The target is the transcription regulator AsnC/Lrp ligand binding domain-containing protein from Nanoarchaeota.

Target sequence: MIEAYILVNVKPGKEKDLVENLTKEIGNSLISADIVYGEYDVILKVRIESFNELRNTVVEKIRKLDYVERTITLIVAS

Starting minibinder sequence: GKSFRDMSLDEARRFVERARRAFGGELRVAPGPPIVPPDWLSVEIVPDDPNERVLVPMPAELARAVAQ

Predicted complex (target, then binder):
């Protein structure tokens, strides 16, 4: 299993839309999603089986949303 | 545990190379995110899109060696 945090900036007012979309799209792989104040808008924690799955089923789905502006993926060793 | 503190250089290189293959791009050293321990840096996998960053935080000496 691989754990990662994904820090996301979205267009103003789209924070809840991101959380709802990802809850539907990746289900059990989404461990937590928090709307925050500061440099980033949403912090996601995911647990998935491979780096290919992380890239293709999580990060790329996030980045394809038209209201997502930037992402930072932090890969943790666990 | 599988902390980077406990990984050899070879283990860290293999872990990062698996990530690099999946995300695509070159490696470089970058500052660690704010939530990591002191004396940590990131090995960054630099993708084609400037709006995406992919970071693997680890102890600074290990990061420098892996990204070399």
């Amino acid at each position: 299993m691989i754990e990662a945090y994904i820090l996301v900036n979205v267009k103003p007012g789209k924070e809840k839309d991101l959380v709802e979309n990802l809850t539907k799209e990746i289900g059990n792989s989404l461990i937590s999603a928090d709307i925050v104040y500061g440099e980033y808008d949403v912090i996601l924690k995911v647990r998935i089986e491979s780096f290919n799955e992380l890239r293709n089923t999580v990060v790329e789905k996030i980045r394809k949303l038209d209201y997502v502006e930037r992402t930072i993926t932090l890969i943790v060793a666990s | 545990g599988k902390s980077f503190r406990d990984m050899s250089l070879d283990e860290a290189r293999r872990f990062v190379e698996r990530a690099r293959r999946a995300f695509g791009g070159e490696l470089r050293v970058a500052p660690g995110p704010p939530i990591v321990p002191p004396d940590w840096l990131s090995v960054e996998i630099v993708p084609d899109d400037p709006n995406e960053r992919v970071l693997v935080p680890m102890p600074a000496e290990l990061a420098r060696a892996v990204a070399q």

All structures were computer models, and effects on binding were predicted from their interfaces rather than measured.

Round 1 introduced F23L, which was predicted to impair binding. In the binder's first helix, F23 had rested against target L54, R55 and V59, whereas leucine reached only R55. The smaller side chain may have covered this helical surface less well. The starting design remained the reference, the best design so far.

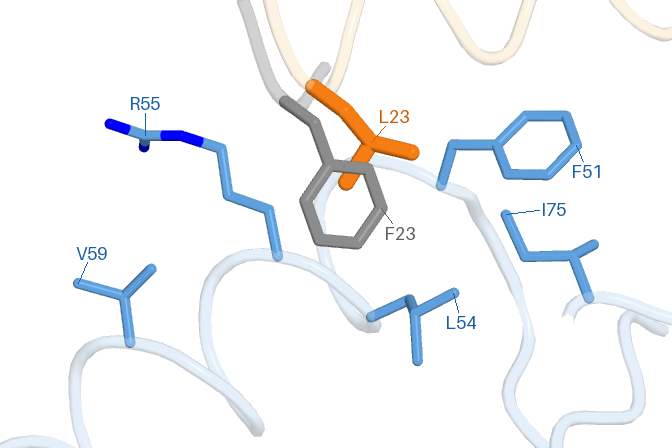
F23L near target F51, L54, R55, V59 and I75, with the old side chain gray, the new one orange and target residues blue. Each close-up shows one of several predicted models, with close polar atoms joined by dashes; the text counts only contacts that most of the models share.

In round 2, S42P/V56I was predicted to improve binding, and both substitutions entered the reference. Position 42, in the binder's second strand, made no lasting target contact as either residue. Position 56, in the third strand, stayed against target I75, while binder F15 gained contact with target A77. Isoleucine suits a strand and offers more nonpolar surface than valine, but neither substitution was tested alone.

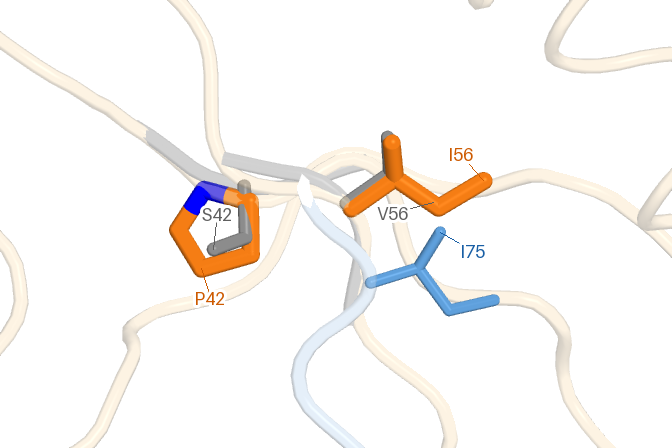
V56I and S42P, with target I75.

Round 3 tried F23P/N51G, and the modelled interface deteriorated sharply. Proline kept only target R55 of the helix contacts at position 23, and neighboring binder A22 lost its packing on target F51 and its backbone hydrogen bond to R55. Glycine at loop position 51 retained the backbone pairing with target T71 and exchanged packing on R70 for a backbone hydrogen bond to R63, while binder E52 lost its salt bridge to R63. Proline may have distorted the helix and glycine loosened the loop. The pair was discarded.

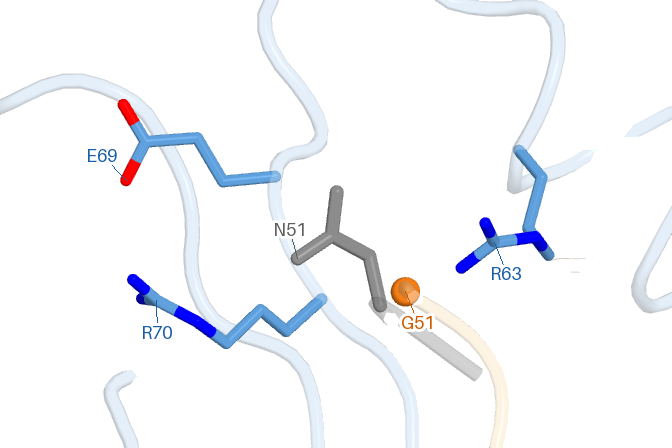
N51G, with target R63, E69 and R70.

N51Q, in round 4, was predicted to be neutral and was not kept. Like glycine, glutamine gave up target R70, bonded to R63 through its backbone and remained paired with T71. Since backbone atoms made these bonds, the choice of side chain probably mattered little to them.

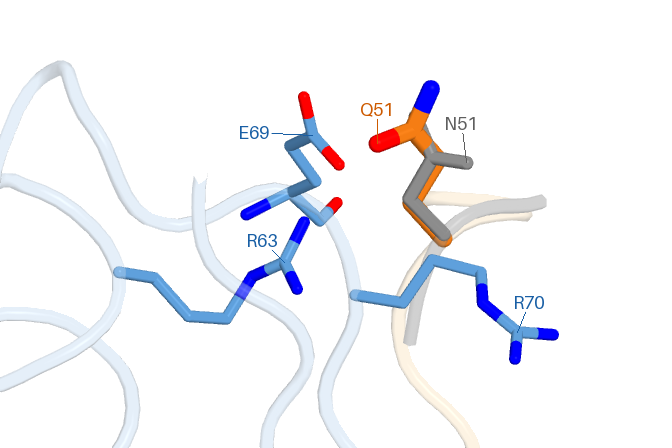
N51Q, with target R63, E69 and R70.

With E52N in round 5, the design was predicted to bind better and became the reference. At the start of the binder's third strand, glutamate had formed a salt bridge with target R63 but also lay near the negatively charged target E60. Asparagine still packed on R63 and added a hydrogen bond to T71, and binder P33 gained contact with target Y40. Relief of the repulsion plausibly outweighed the lost salt bridge.

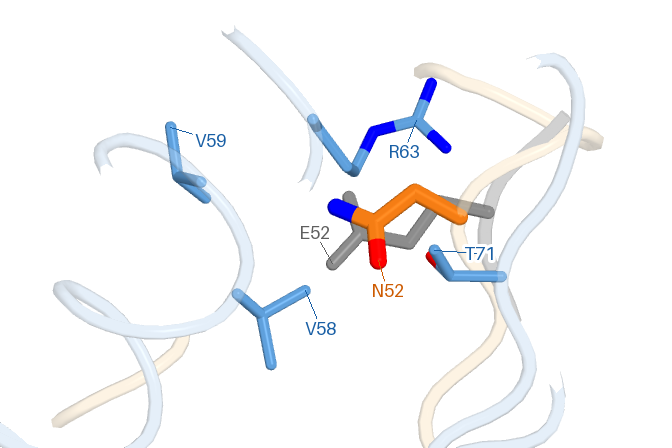
E52N, with target V58, V59, R63 and T71.

Round 6 combined P42A/N52E, a pair predicted to be deleterious and therefore dropped. Position 42 still had no stable target contact. Glutamate restored both the salt bridge to target R63 and the closeness to E60, at the expense of the T71 hydrogen bond. Binder P33 also lost target L7 and Y40, though some packing was gained elsewhere. This mirrored round 5, but a contribution from alanine could not be excluded.

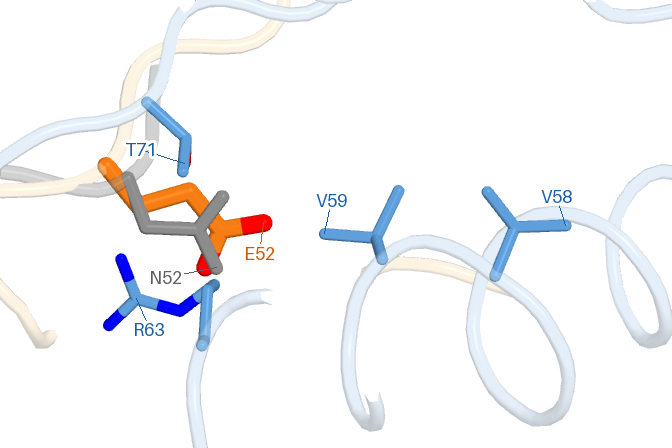
N52E, with target V58, V59, R63 and T71.

The modelled interface improved in round 7 with P34K/P47V, and both substitutions were carried forward. Both lay in binder loops. P34 had only grazed target Y40, and neither new residue held a target contact. Binder N52 even lost its hydrogen bond to target T71, so the contacts did not explain the gain.

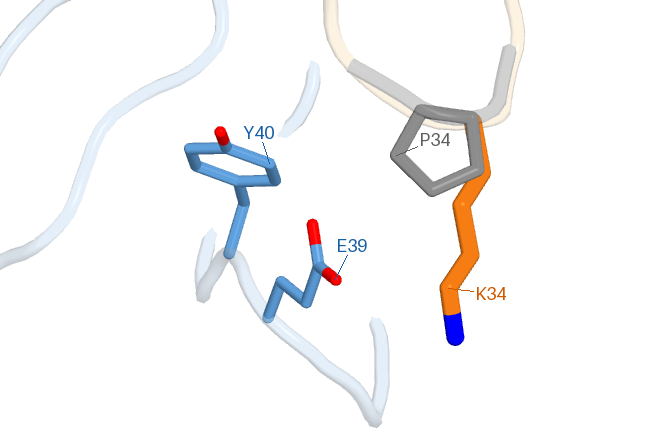
P34K, with target E39 and Y40.

For F15M in round 8, predicted binding was essentially unchanged. In the first helix, phenylalanine had packed on target F51, I75 and A77, whereas methionine touched F51 and S78. Binder F4 also lost target A77, and binder A22 its bond to R55. A flexible hydrophobic side chain apparently sufficed, but the reference kept F15.

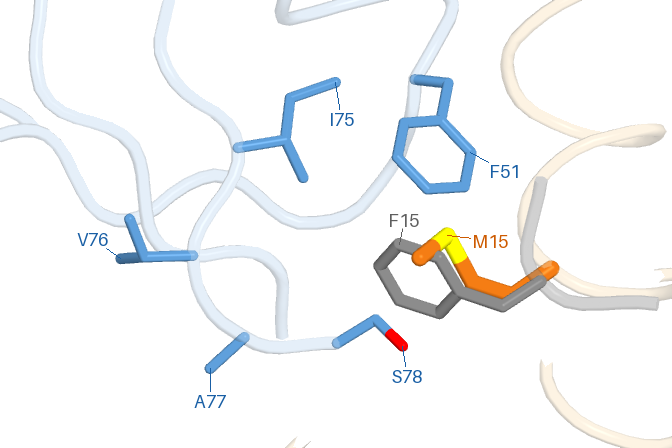
F15M, with target F51, I75, V76, A77 and S78.

Round 9 tested D49Q, which was predicted to bind about as well and was not adopted. The loop aspartate had formed a salt bridge with target R63, while glutamine merely brushed V59 and R63. A new backbone hydrogen bond from binder P50 to R63 may have compensated.

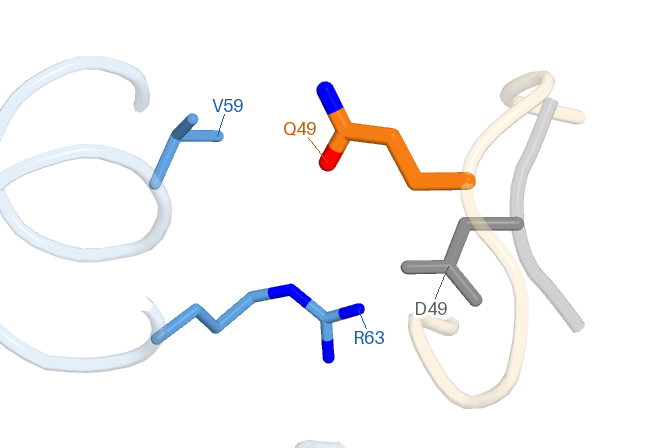
D49Q, with target V59 and R63.

S3D/N51D had little predicted effect in round 10, leaving the reference in place. Position 3, near the binder's N-terminus, hardly touched target A77 as either residue. Aspartate at 51 preserved asparagine's packing on target R70 and its backbone bonds to R63 and T71. The added charge formed no salt bridge with either arginine.

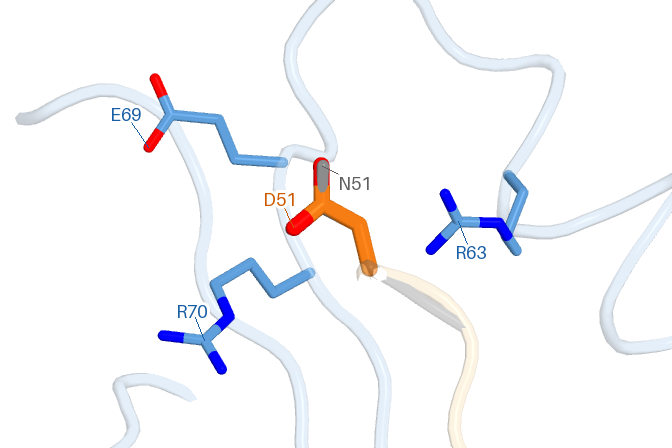
N51D, with target R63, E69 and R70.

In round 11, F15L/F23Y was predicted to be neutral and was set aside. Leucine, like methionine, kept target F51 and traded I75 and A77 for S78. Tyrosine kept target R55 but lost L54, and binder N52 regained its hydrogen bond to target T71. The helix seemed able to accommodate this repacking.

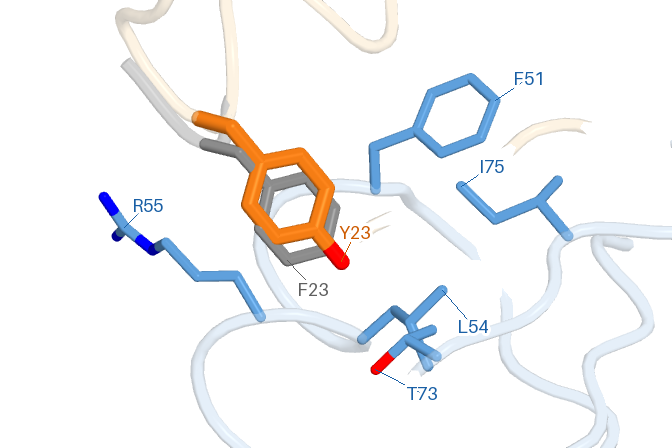
F23Y, with target F51, L54, R55, T73 and I75.

The modelled interface held steady with P33I/I35L in round 12, and neither substitution was retained. Binder P33 had contacted target L7, Y40 and L74, but isoleucine reached only L74. In the same loop, leucine at 35 packed on L7 and L74, which I35 had only skimmed. One loop position may thus have taken over part of the other's nonpolar coverage.

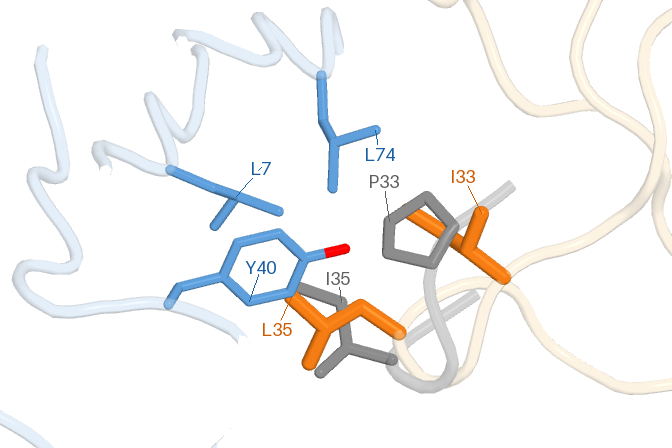
P33I and I35L, with target L7, Y40 and L74.

Round 13 brought F23E, which left predicted binding about the same and was not kept. Glutamate lost target L54 but packed on R55 and formed a salt bridge with it, perhaps offsetting the missing ring. Losing L54 could therefore not by itself explain round 1, since both glutamate and tyrosine tolerated that loss. They were, however, tested in a later reference, where F23 no longer packed on target V59.

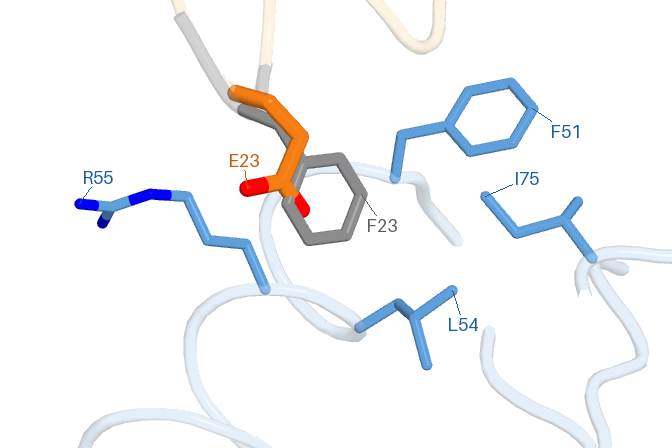
F23E, with target F51, L54, R55 and I75.

P33H/R53M was predicted to bind worse in round 14, so the reference stood. Histidine lost target L7 and L74 and scarcely touched Y40, although binder I35 gained target I72. In the third strand, methionine preserved arginine's backbone bonds to target T71 and T73 and its packing on I72. The contacts pointed to a polar residue fitting poorly at 33, but the substitutions were not separated.

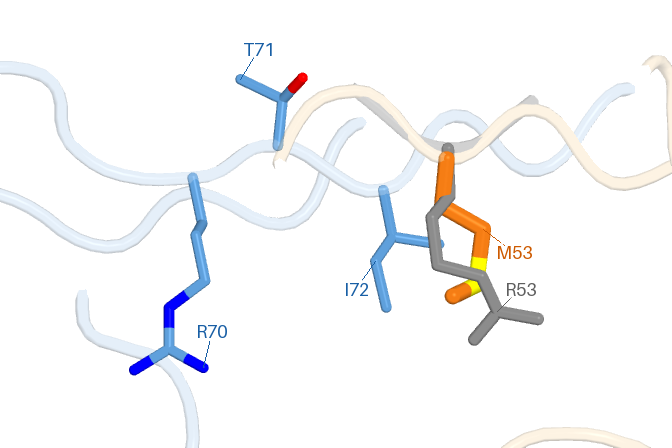
R53M, with target R70, T71 and I72.

In round 15, V36H made no appreciable difference to predicted binding and was left out. The loop valine had only a glancing contact with target L74, and histidine had no persistent one. Binder P33 shifted from target L74 to I72, which suggested some freedom in how this loop settled.

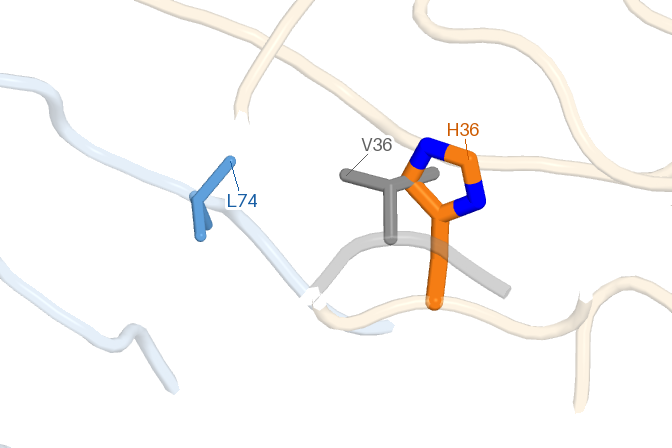
V36H, with target L74.

Round 16 examined F15W, with a neutral prediction that left F15 in place. Tryptophan kept target F51, I75 and A77 and added V76, while binder F23 gained target I75. There was evidently room for a larger ring, but the extra contact brought no clear predicted benefit.

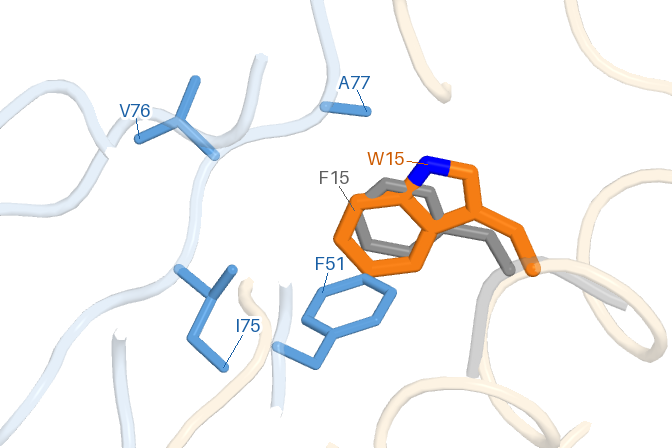
F15W, with target F51, I75, V76 and A77.

With I56T in round 17, the modelled interface neither improved nor deteriorated, and isoleucine was retained. Threonine, which shares the β-branched shape of valine and isoleucine, still packed on target I75. Its tolerance cautioned against crediting round 2 simply to greater hydrophobicity at 56.

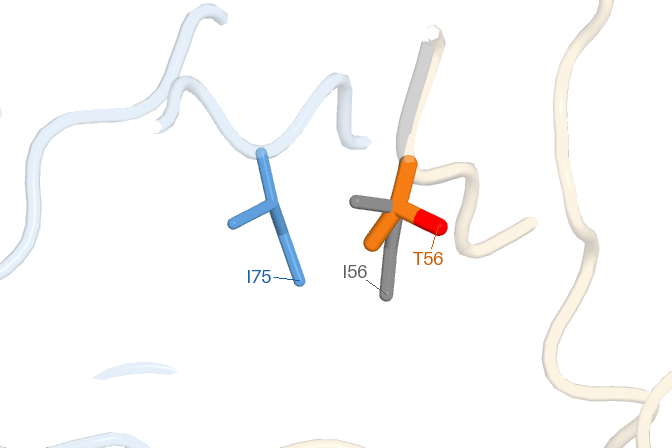
I56T, with target I75.

Round 18 paired K34E/N52D, which was predicted to be neutral and was not adopted. Position 34 made no lasting target contact with either charge. Aspartate at 52 packed on target R63 and hydrogen-bonded to T71 without glutamate's close approach to E60. The earlier difficulty therefore probably arose from how far the charge reached, rather than from negative charge alone.

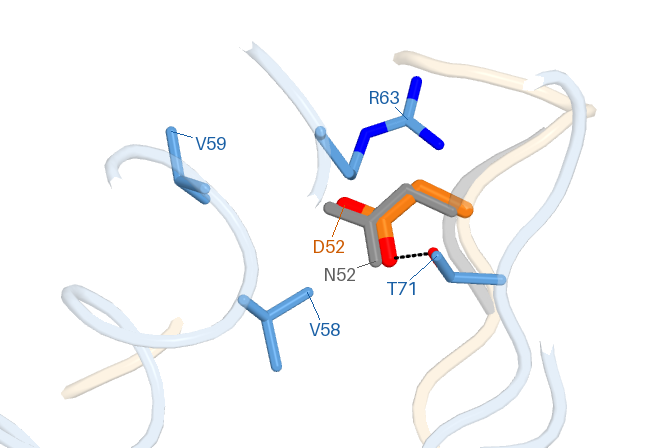
N52D, with target V58, V59, R63 and T71.

The best design overall was the reference from round 7, carrying P34K/S42P/P47V/E52N/V56I. It was predicted to bind far better than the start, with a confidently modelled interface.

Final sequence: GKSFRDMSLDEARRFVERARRAFGGELRVAPGPKIVPPDWLPVEIVVDDPNNRVLIPMPAELARAVAQ

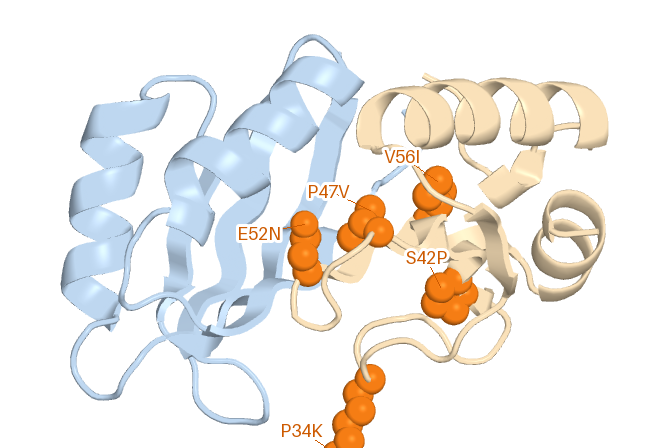
The whole final complex, with the target pale blue, the binder pale orange and side chains that differ from the start as orange spheres.

The predictions favored a binder that paired its backbone with target T71, T73 and I75 through positions 51, 53 and 55, with R53 and L55 covering target I72, L55 covering L74, and a β-branched residue at 56 against I75. Binder F15, R18, A19 and A22 surrounded target F51, and position 15 accepted hydrophobic side chains of varied size. At 23, phenylalanine, tyrosine or glutamate suited target R55. Nonpolar loop residues at 33 or 35 covered target L7 and L74, and a short polar residue at 52 fitted beside target R63. The best design also carried K34, P42 and V47, whose individual roles remained unexplained.

The predictions argued against glutamate at binder position 52, near target E60, and against leucine at 23. They also disfavored P33H/R53M and especially F23P/N51G, where proline in the contact helix was the likelier cause.